Mutations in a nanobody designed against LptC

The target was the LPS export ABC transporter periplasmic protein LptC from a Flavobacteriales bacterium.

Target sequence: MLRLFFILFLVSCTNNTDLVQDFVNIKLPAEEMTDAEILHTKDGKLKVKISANKITRYKEKEPNIIFSDSLMVTFYDDSSNIESILKSEKAFIDNKKNIMLATGNVILTNNINMLNSEELIWDRQKNIIYTEEKVKIQTKKELILGEGFKSNPNFTEYEITKISGIFNLNNK

Starting nanobody, numbered sequentially along the chain: EVKLVESGGGLVQPGGSLRLSCAASGSDISAFDMGWYRQTPGKQRDLVADIFSNGLMLYGDSVKGRFTISRDNTKNTVYLQMNSLKPEDTAVYYCYGYGDGEGDYWGQGTQVTVSS

Predicted structure:
């Protein structure tokens, strides 16, 4: 409890529990923004852009961030072209765990494939997108139903844990 | 104790550019979440941009696409590059920082004025 250790020099005459509670209660309120964007760059190149109609963050160390309307995550390749897009109704970033949970009519798409699910998790440290939930994947030729999914963010390499159905699309 | 000192403010014409600097002393800010707020007279401080210790950068709607936050850990300094400035950007700009176990730190502010 590093904060408590520093506070102890200031509280020689008071109850430490009361001072810790007071310090925790002083933190800044949440900040709510409309149409804001979050950028991630690597070596000066834009790699990820995250936007939503409503973004809420708390004023704290490595704050959690809440996306409350029309989340869009754009993944870029090394040439700054759009490689894939993740959309959902809501999302939550846990900055301490380096994950994003996207929920509500979740869509992951690139030029070739479209995935639908109710939930996707983007592990930003491992750089994988996955879910244990049901998925529907539409390719050029097939509609694939399954449960469990794991992919790179650009949706070029993926696996489905349990396939429950494959349906050929019209034209062949 | 962490001390933040802003510089680079001034008077500029609409469409112009300024680069604000926030020099930190007293601790290494590479692990801090840093950012900029601005305040016009009679209004609350508004968030302009954040740069988190994990590298994410958050921009408010009014500045996205025009402002860029960055940091230089070798100089213990955070920057705000402001391009395509508008009269609505006129404000006092405050650097802030948050480090685990050290609380919030604020600079004294630097004035930016955009007028023709």
């Amino acid at each position: 409890m590093l904060r408590l250790f520093f506070i102890l020099f200031l509280v020689s005459c008071t109850n430490n529990t009361d001072l810790v509670q007071d310090f925790v209660n002083i933190k800044l309120p949440a900040e709510e923004m409309t149409d804001a964007e979050i950028l991630h760059t690597k070596d000066g190149k834009l790699k990820v852009k995250i936007s939503a109609n409503k973004i809420t963050r708390y004023k704290e160390k490595e704050p959690n961030i809440i996306f409350s309307d029309s989340l869009m995550v754009t993944f870029y390749d090394d040439s700054s072209n759009i490689e894939s897009i993740l959309k959902s109704e809501k999302a939550f970033i846990d900055n301490k765990k380096n994950i994003m949970l996207a929920t509500g009519n979740v869509i992951l798409t690139n030029n070739i494939n479209m995935l639908n699910s109710e939930e996707l998790i983007w592990d930003r440290q491992k750089n994988i997108i996955y879910t244990e939930e049901k998925v529907k994947i539409q390719t050029k030729k097939e509609l694939i139903l399954g449960e469990g999914f794991k992919s790179n963010p650009n949706f070029t390499e993926y696996e489905i844990t349990k396939i429950s159905g494959i349906f050929n699309l019209n034209n062949k | 104790e962490v001390k933040l000192v802003e510089s680079g403010g001034g008077l500029v014409q609409p469409g112009g550019s300024l680069r604000l600097s926030c020099a930190a002393s007293g601790s290494d800010i590479s692990a801090f979440d840093m950012g900029w707020y601005r305040q016009t007279p009679g209004k609350q401080r508004d968030l302009v941009a954040d740069i988190f210790s994990n590298g994410l950068m958050l921009y408010g709607d009014s500045v996205k696409g025009r402002f860029t936050i960055s940091r230089d850990n070798t100089k213990n300094t955070v920057y705000l590059q402001m391009n395509s400035l508008k009269p609505e950007d006129t404000a006092v700009y405050y650097c802030y920082g948050y480090g685990d176990g050290e609380g919030d730190y604020w600079g004294q502010g630097t004035q930016v004025t955009v007028s023709s």

Every structure and every effect on binding described here was predicted by computation, and none was measured.

Mutant 1. M57T changed a CDR2 methionine that lay against the target's Leu39 and Thr41 and made a backbone-to-backbone hydrogen bond with Leu39. With this mutation, binding was predicted to be far poorer, and the starting design remained the reference. The mutant could not be placed reliably on the target. Threonine can make the same backbone bond in principle, so the likelier problem was that its short, branched side chain could not cover the surface that methionine had.

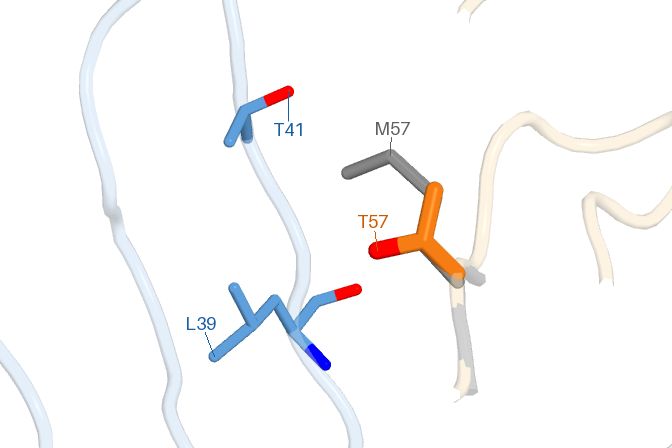
M57T laid onto the reference pose beside target Leu39 and Thr41, with the old side chain gray, the new one orange and target residues blue. The close-ups each come from a single predicted structure, whose polar contacts are dashed; the text follows the consensus of the predictions, so the two can differ.

Mutant 2. Y98D replaced a CDR3 tyrosine that rested on Glu60 and Lys61 in a target loop. In silico, affinity declined relative to the reference, and the mutation was dropped. No dependable binding geometry emerged. Aspartate probably gave up the ring's broad contact while bringing a negative charge near the target's Glu60.

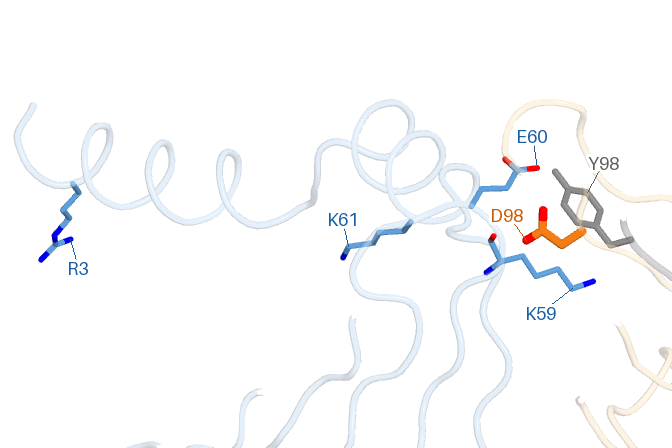
Y98D with target Arg3, Lys59, Glu60 and Lys61.

Mutant 3. G55Y put a large ring on a CDR2 glycine that only grazed the target's Leu39 and His40. Here the mutation sharply lowered predicted binding, so glycine stayed. The complex was too uncertain to read contacts from. Glycine allows backbone angles that other residues adopt poorly, and this part of CDR2 may have needed that freedom to position its neighbors.

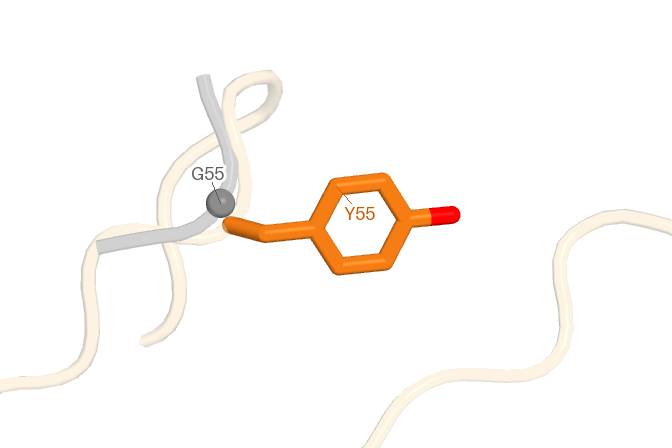
G55Y laid onto the reference pose, with no target residue close enough to be drawn.

Mutant 4. D50F and D104Y exchanged two binder aspartates for aromatic residues. Asp50 in CDR2 formed a salt bridge with the target's Arg57, whereas Asp104 in CDR3 had no consistent contact. After both mutations, the binder showed a large loss in computed affinity, and neither was kept. There was no trustworthy pose to inspect. Losing the salt bridge was the obvious suspect, although the two changes were not tested apart.

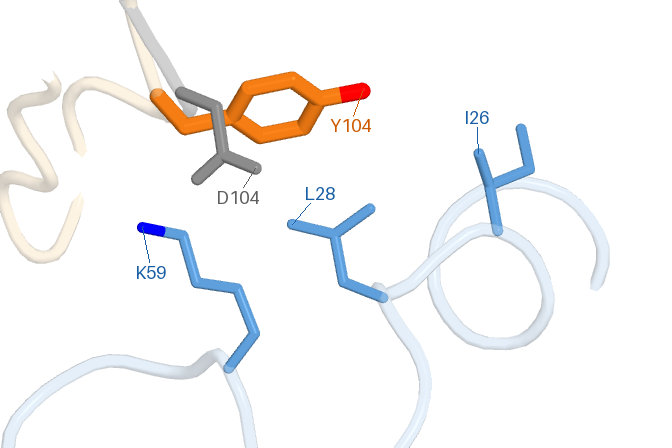
D104Y laid onto the reference pose, with target Ile26, Leu28 and Lys59.

Mutant 5. Y59A trimmed a CDR2 tyrosine that leaned on the target's Leu39 while its backbone paired with that of target Glu37. This yielded a binder expected to grip the target far less firmly than the reference, and it was set aside. Its position on LptC was poorly defined. Since alanine retains the backbone groups, the ring itself seemed to matter, either by covering Leu39 or by steadying the binder's strand.

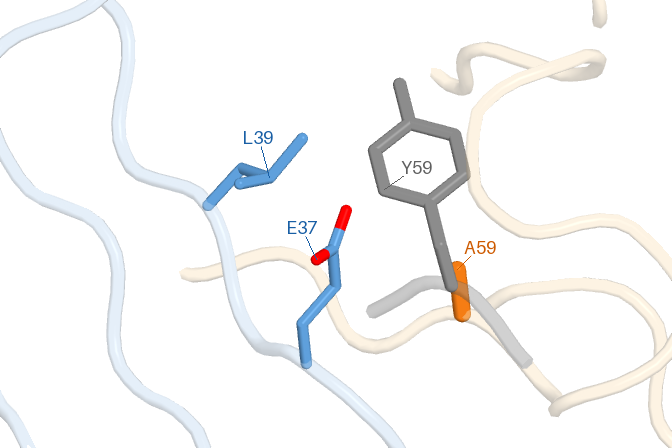
Y59A with target Glu37 and Leu39.

Mutant 6. L56S placed a small polar residue where a CDR2 leucine had touched the target's Ile38, His40 and Arg124. With serine there, modelled binding was poorer, and the reference was unchanged. The mutant found no convincing placement. Serine presumably left uncovered a partly hydrophobic surface that leucine had shielded from water.

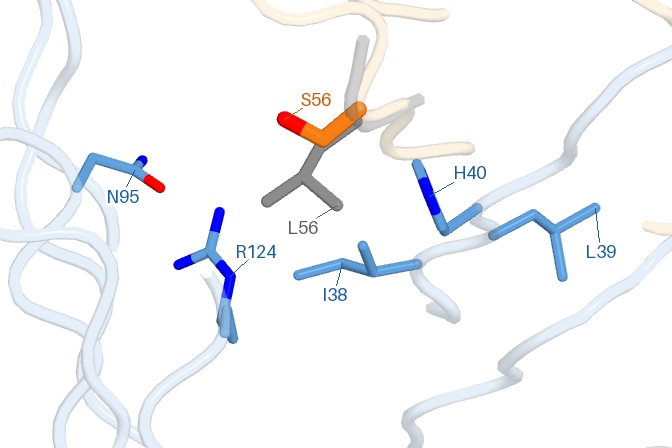
L56S laid onto the reference pose, with target Ile38, Leu39, His40, Asn95 and Arg124.

Mutant 7. F52D introduced a charge in place of a CDR2 phenylalanine that sat against the target's Pro63 and Ile65. In silico, affinity fell far below that of the reference, and the mutation was discarded. No reliable contacts could be assigned. A carboxylate is costly to strip of water, and these two nonpolar partners would probably have offered nothing in return.

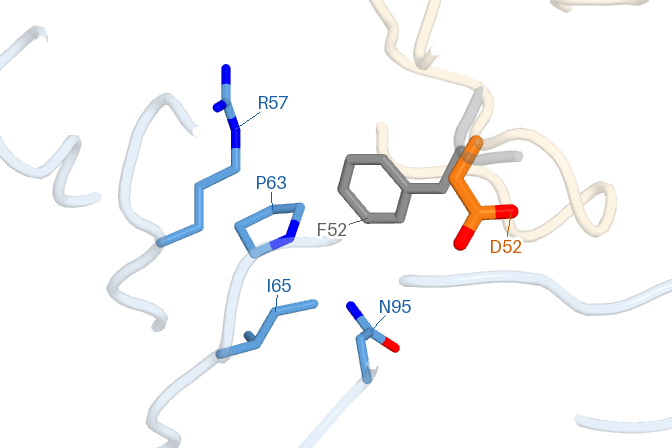
F52D laid onto the reference pose, with target Arg57, Pro63, Ile65 and Asn95.

Mutant 8. S53T added a methyl group to a CDR2 serine that was hydrogen-bonded to the target's Glu62. Here the mutation raised predicted binding, and the mutant became the reference. Thr53 kept the bond to Glu62. Elsewhere, the binder's Asn54 gained a hydrogen bond to target Asn98, its Tyr96 gained one to target Arg57, and its Asp104 formed a salt bridge with target Lys59. The branched side chain may have restrained the loop while preserving the hydroxyl, letting the binder settle a little differently.

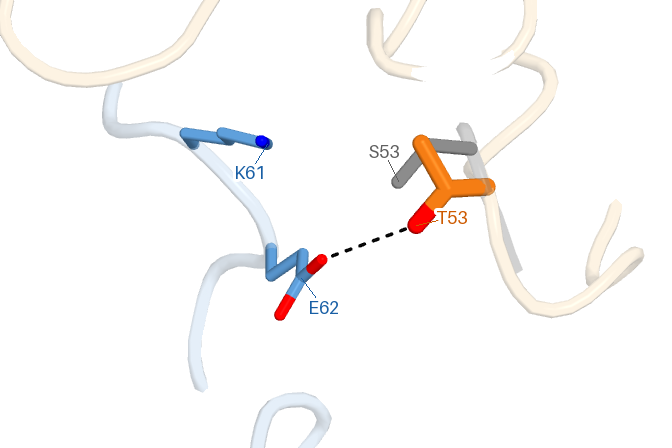
S53T with target Lys61 and Glu62.

Mutant 9. D33E and L58Y altered two parts of the interface. Asp33 in CDR1 touched the target's Lys61 and Glu62 and hydrogen-bonded to the Glu62 backbone, while Leu58 in CDR2 contacted target Met33, Ile38 and Arg57. After these mutations, computed affinity showed a steep loss relative to the reference, and both were dropped. The docking was too uncertain to interpret. The longer glutamate might have overshot its backbone partner, or the tyrosine hydroxyl might have been buried in nonpolar surroundings; the pair did not distinguish these possibilities.

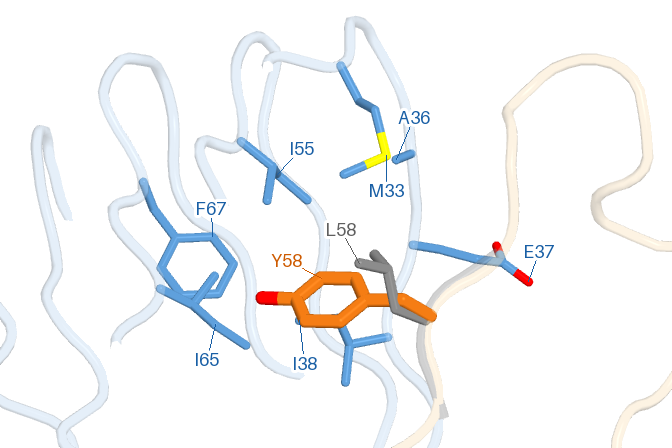
L58Y laid onto the reference pose, with target residues including Met33, Ala36, Ile38, Ile55 and Ile65.

Mutant 10. L56W and L58F enlarged two CDR2 leucines, the first touching the target's Ile38, His40 and Arg124, the second its Met33, Ile38 and Arg57. They yielded a binder predicted to hold the target far more firmly, and both joined Thr53 in the new reference. Trp56 kept the old partners, reached target Val48, Ile50 and Trp122, and hydrogen-bonded to His40. Phe58 added target Ala36 and Ile55. The binder's Asn54 traded its hydrogen bonds to target Asn95 and Asn98 for contact and a backbone hydrogen bond with Glu62, and its Phe52 lost touch with target Ile65. Fuller coverage of the hydrophobic face of the target's strands was the likely benefit, though this mutant alone could not apportion it.

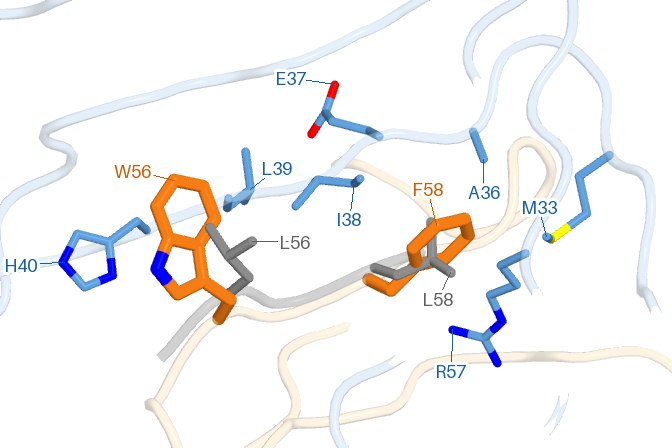
L56W and L58F with target Met33, Ala36, Glu37, Ile38, Leu39, His40 and Arg57.

Mutant 11. W56N substituted a small amide for the tryptophan that spanned the target's Ile38, His40, Val48, Ile50, Trp122 and Arg124. With this change, binding was expected to be much poorer, and Trp56 was retained. The prediction gave no settled arrangement for the complex. Asparagine can form hydrogen bonds but cannot match the indole's surface. Together with L56S, this suggested that the position depended on hydrophobic bulk.

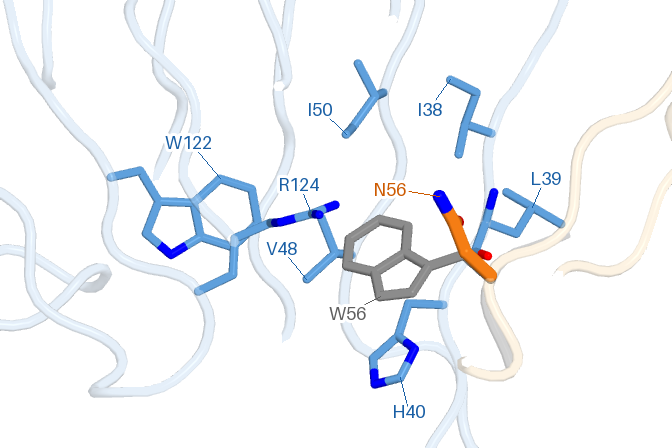
W56N laid onto the reference pose, with target residues including Ile38, His40, Val48, Ile50, Trp122 and Arg124.

Mutant 12. Y98R put a positive charge in place of the CDR3 tyrosine lying on the target's Glu60 and Lys61. In silico, affinity improved over the reference, and Arg98 was carried forward. It ran along target Lys59, Glu60 and Lys61, though it also came near the like charge of target Arg57. In the binder's framework, Tyr37 gained contact with target Glu31 and Leu47 with target Arg57, while Trp56 in CDR2 lost its hydrogen bond to target His40. Arginine's length and its charge near Glu60 may have suited this loop, which would fit the decline with aspartate, but no salt bridge from Arg98 was seen.

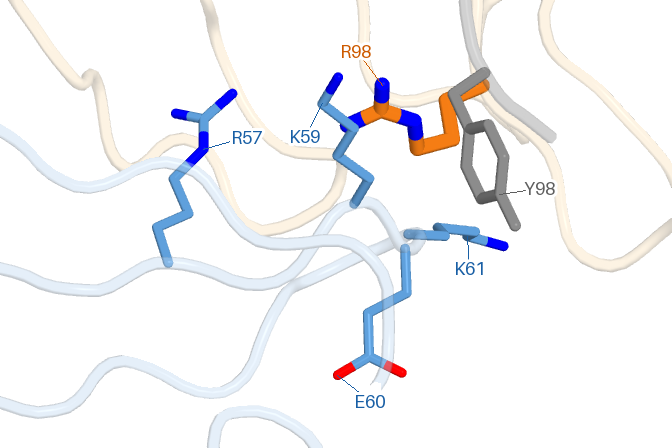
Y98R with target Arg57, Lys59, Glu60 and Lys61.

Mutant 13. F58L restored the original leucine where phenylalanine now touched the target's Met33, Ala36, Ile38, Ile55, Arg57 and Ile65. Here the mutation kept predicted binding about steady, and the reference retained Phe58. Leucine reached only Met33, Ile38 and Arg57. The binder's Tyr37 gained a hydrogen bond to that arginine, and its Leu47 lost contact with it. The ring's extra reach apparently added little in this background, pointing to Trp56 as the main source of the gain in mutant 10.

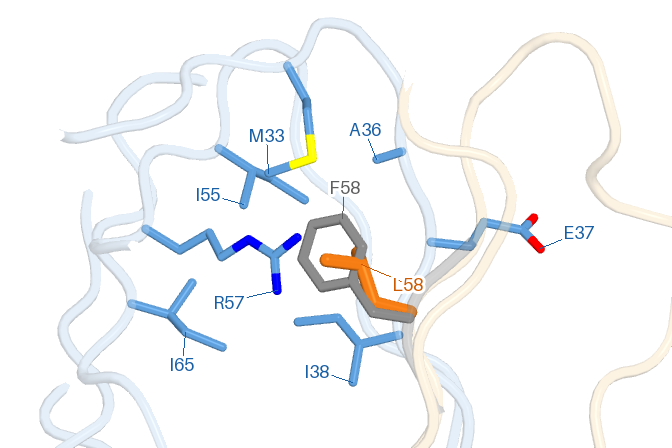
F58L with target Met33, Ala36, Glu37, Ile38, Ile55, Arg57 and Ile65.

Mutant 14. R98P put proline in place of the CDR3 arginine that lay along the target's Lys59, Glu60 and Lys61. After the mutation, the binder showed a large loss in modelled affinity, so Arg98 stayed. Pro98 made no lasting contact with the target. The binder's Asp33, Tyr37 and Leu47 also lost their packing against target Lys61, Glu31 and Arg57, respectively, although Leu47 picked up Met33. Besides removing the long side chain, proline probably distorted the CDR3 backbone and shifted the nearby interface.

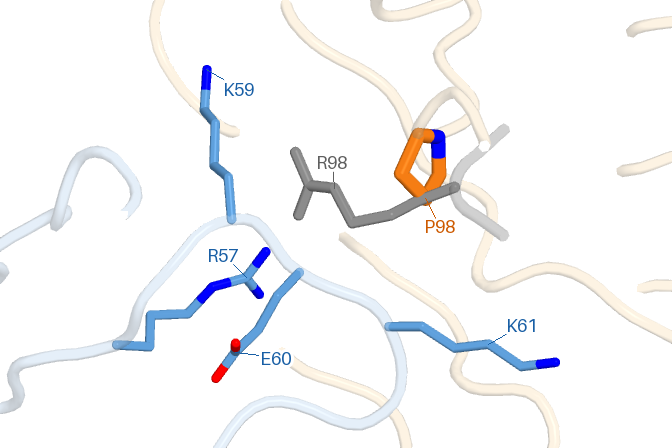
R98P with target Arg57, Lys59, Glu60 and Lys61.

Mutant 15. A31F and N54L made two binder positions more hydrophobic. Ala31 in CDR1 hydrogen-bonded through its backbone to the target's Lys61, and Asn54 in CDR2 did the same with target Glu62 while resting against it. The pair yielded a binder computed to grip far less firmly than the reference, and it was not kept. Yet Phe31 and Leu54 preserved those contacts. The binder's Thr53 even gained a backbone hydrogen bond to Glu62, its Met57 reached target His40, and its Arg98 was no longer close to target Arg57. The contacts did not explain the loss.

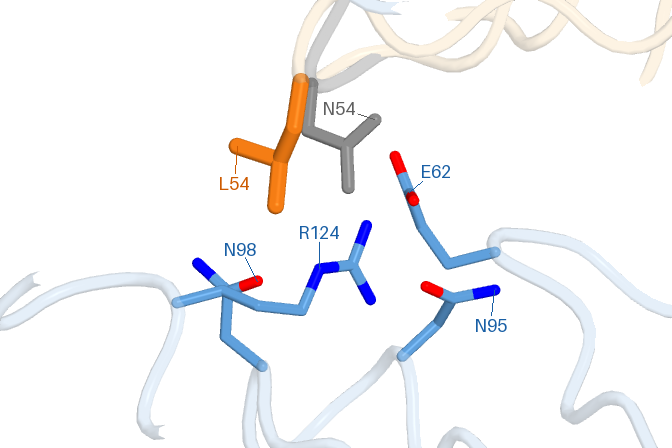
N54L with target Glu62, Asn95, Asn98 and Arg124.

Mutant 16. T53S and Y59D both fell in CDR2. Thr53 touched the target's Lys61 and hydrogen-bonded to its Glu62, while Tyr59 covered target Leu39 and paired with the backbone of target Glu37. With both mutations made, binding was predicted to be far poorer, and the reference stood. No credible pose remained. The return to serine undid an earlier gain, and losing the tyrosine ring had already been costly in Y59A, so both plausibly contributed. Asp59 may also have been repelled by the target's Glu37.

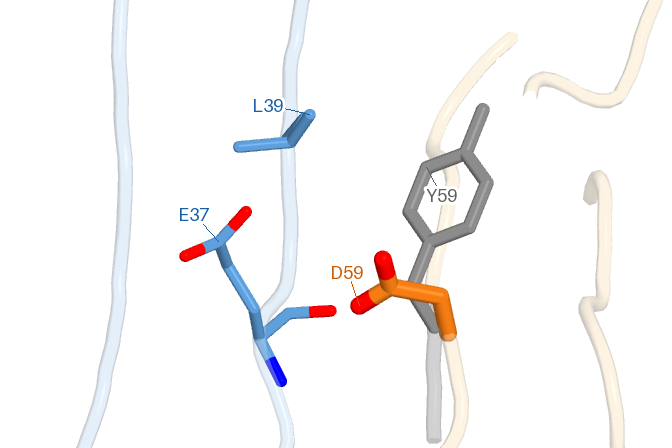
Y59D laid onto the reference pose, with target Glu37 and Leu39.

Mutant 17. Y96G and G99D changed two CDR3 residues that only brushed the target, Tyr96 at its Arg57 and Gly99 at its Lys61. In silico, affinity declined relative to the reference, and neither mutation was adopted. Gly96 had no consistent contact, and Asp99 still only skimmed Lys61. The binder's Tyr37 lost both its hydrogen bond and its packing with target Glu31, and its Leu47 came away from target Arg57. Adding one glycine and removing another could have altered the shape of CDR3 and hence the seating of the framework, but their separate effects were unknown.

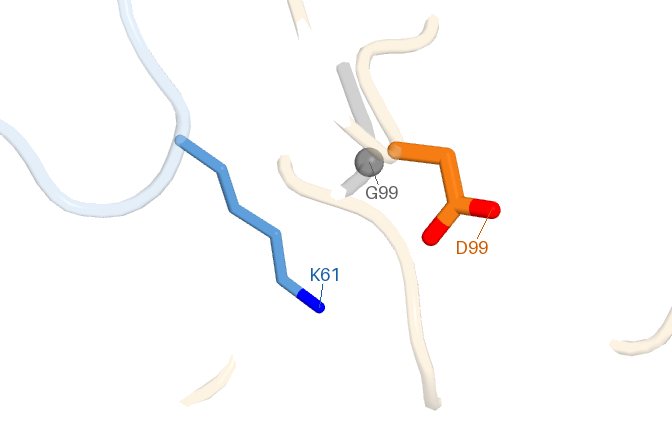
G99D with target Lys61.

Mutant 18. A31T enlarged the CDR1 alanine whose backbone hydrogen-bonded to the target's Lys61. Here the mutation left predicted binding essentially level, and the reference kept alanine. Thr31 made the same bond, and the binder's Trp56 regained its hydrogen bond to target His40. Because position 31 engaged the target through its backbone, a modest change of side chain probably mattered little.

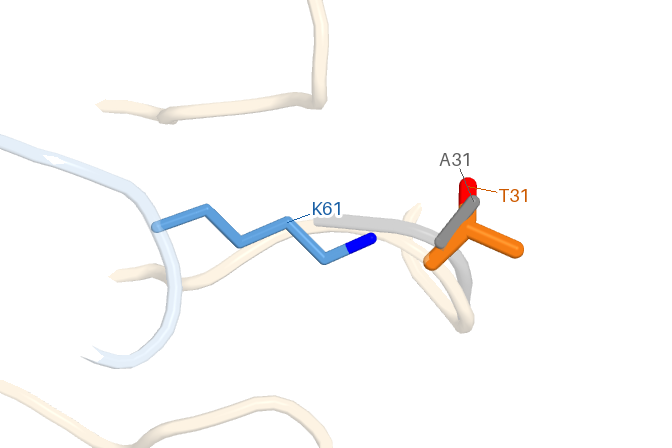
A31T with target Lys61.

The best design overall was mutant 12, which carried S53T, L56W, L58F and Y98R. It was predicted to bind far better than the starting nanobody, with a confidently modelled interface.

Final sequence: EVKLVESGGGLVQPGGSLRLSCAASGSDISAFDMGWYRQTPGKQRDLVADIFTNGWMFYGDSVKGRFTISRDNTKNTVYLQMNSLKPEDTAVYYCYGRGDGEGDYWGQGTQVTVSS

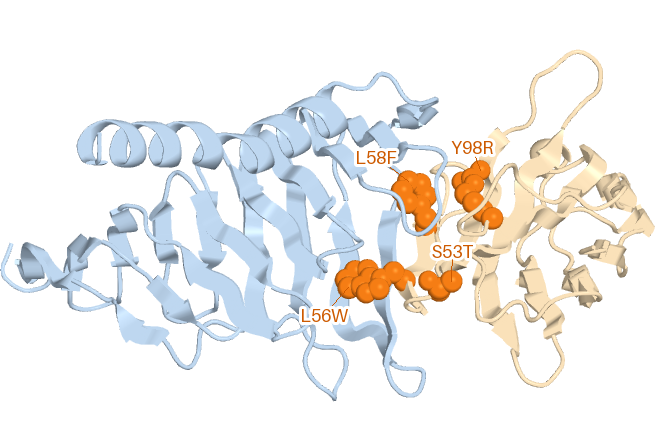
The whole final complex, with the target pale blue, the binder pale orange and the side chains that differ from the start as orange spheres.

The predictions favored a binder whose CDR2 paired with a target strand and covered the hydrophobic surface beside it. The binder's Met57 and Tyr59 supplied backbone bonds to target Leu39 and Glu37, and their large side chains seemed necessary too. Binder position 56 did best with tryptophan, reaching toward target Val48, Ile50 and Trp122, while position 58 accepted leucine or phenylalanine about equally. Phenylalanine was preferred to aspartate at binder position 52, against target Pro63, and glycine to tyrosine at 55.

Around that core, the predictions favored polar partners for the target's charged stretch from Arg57 to Glu62. On the binder, these were threonine at 53 to bond with Glu62 and arginine at 98 to lie along the loop, with Asp33 and Asp50 probably worth keeping, although each was changed only alongside another mutation. The changes to avoid were small or polar replacements at binder positions 52, 56, 57 and 59, bulk at 55, and aspartate or proline at 98. Added hydrophobic bulk was favored where it met the target's nonpolar strand surface, but not when placed at binder positions 31 and 54 together, beside the charged loop.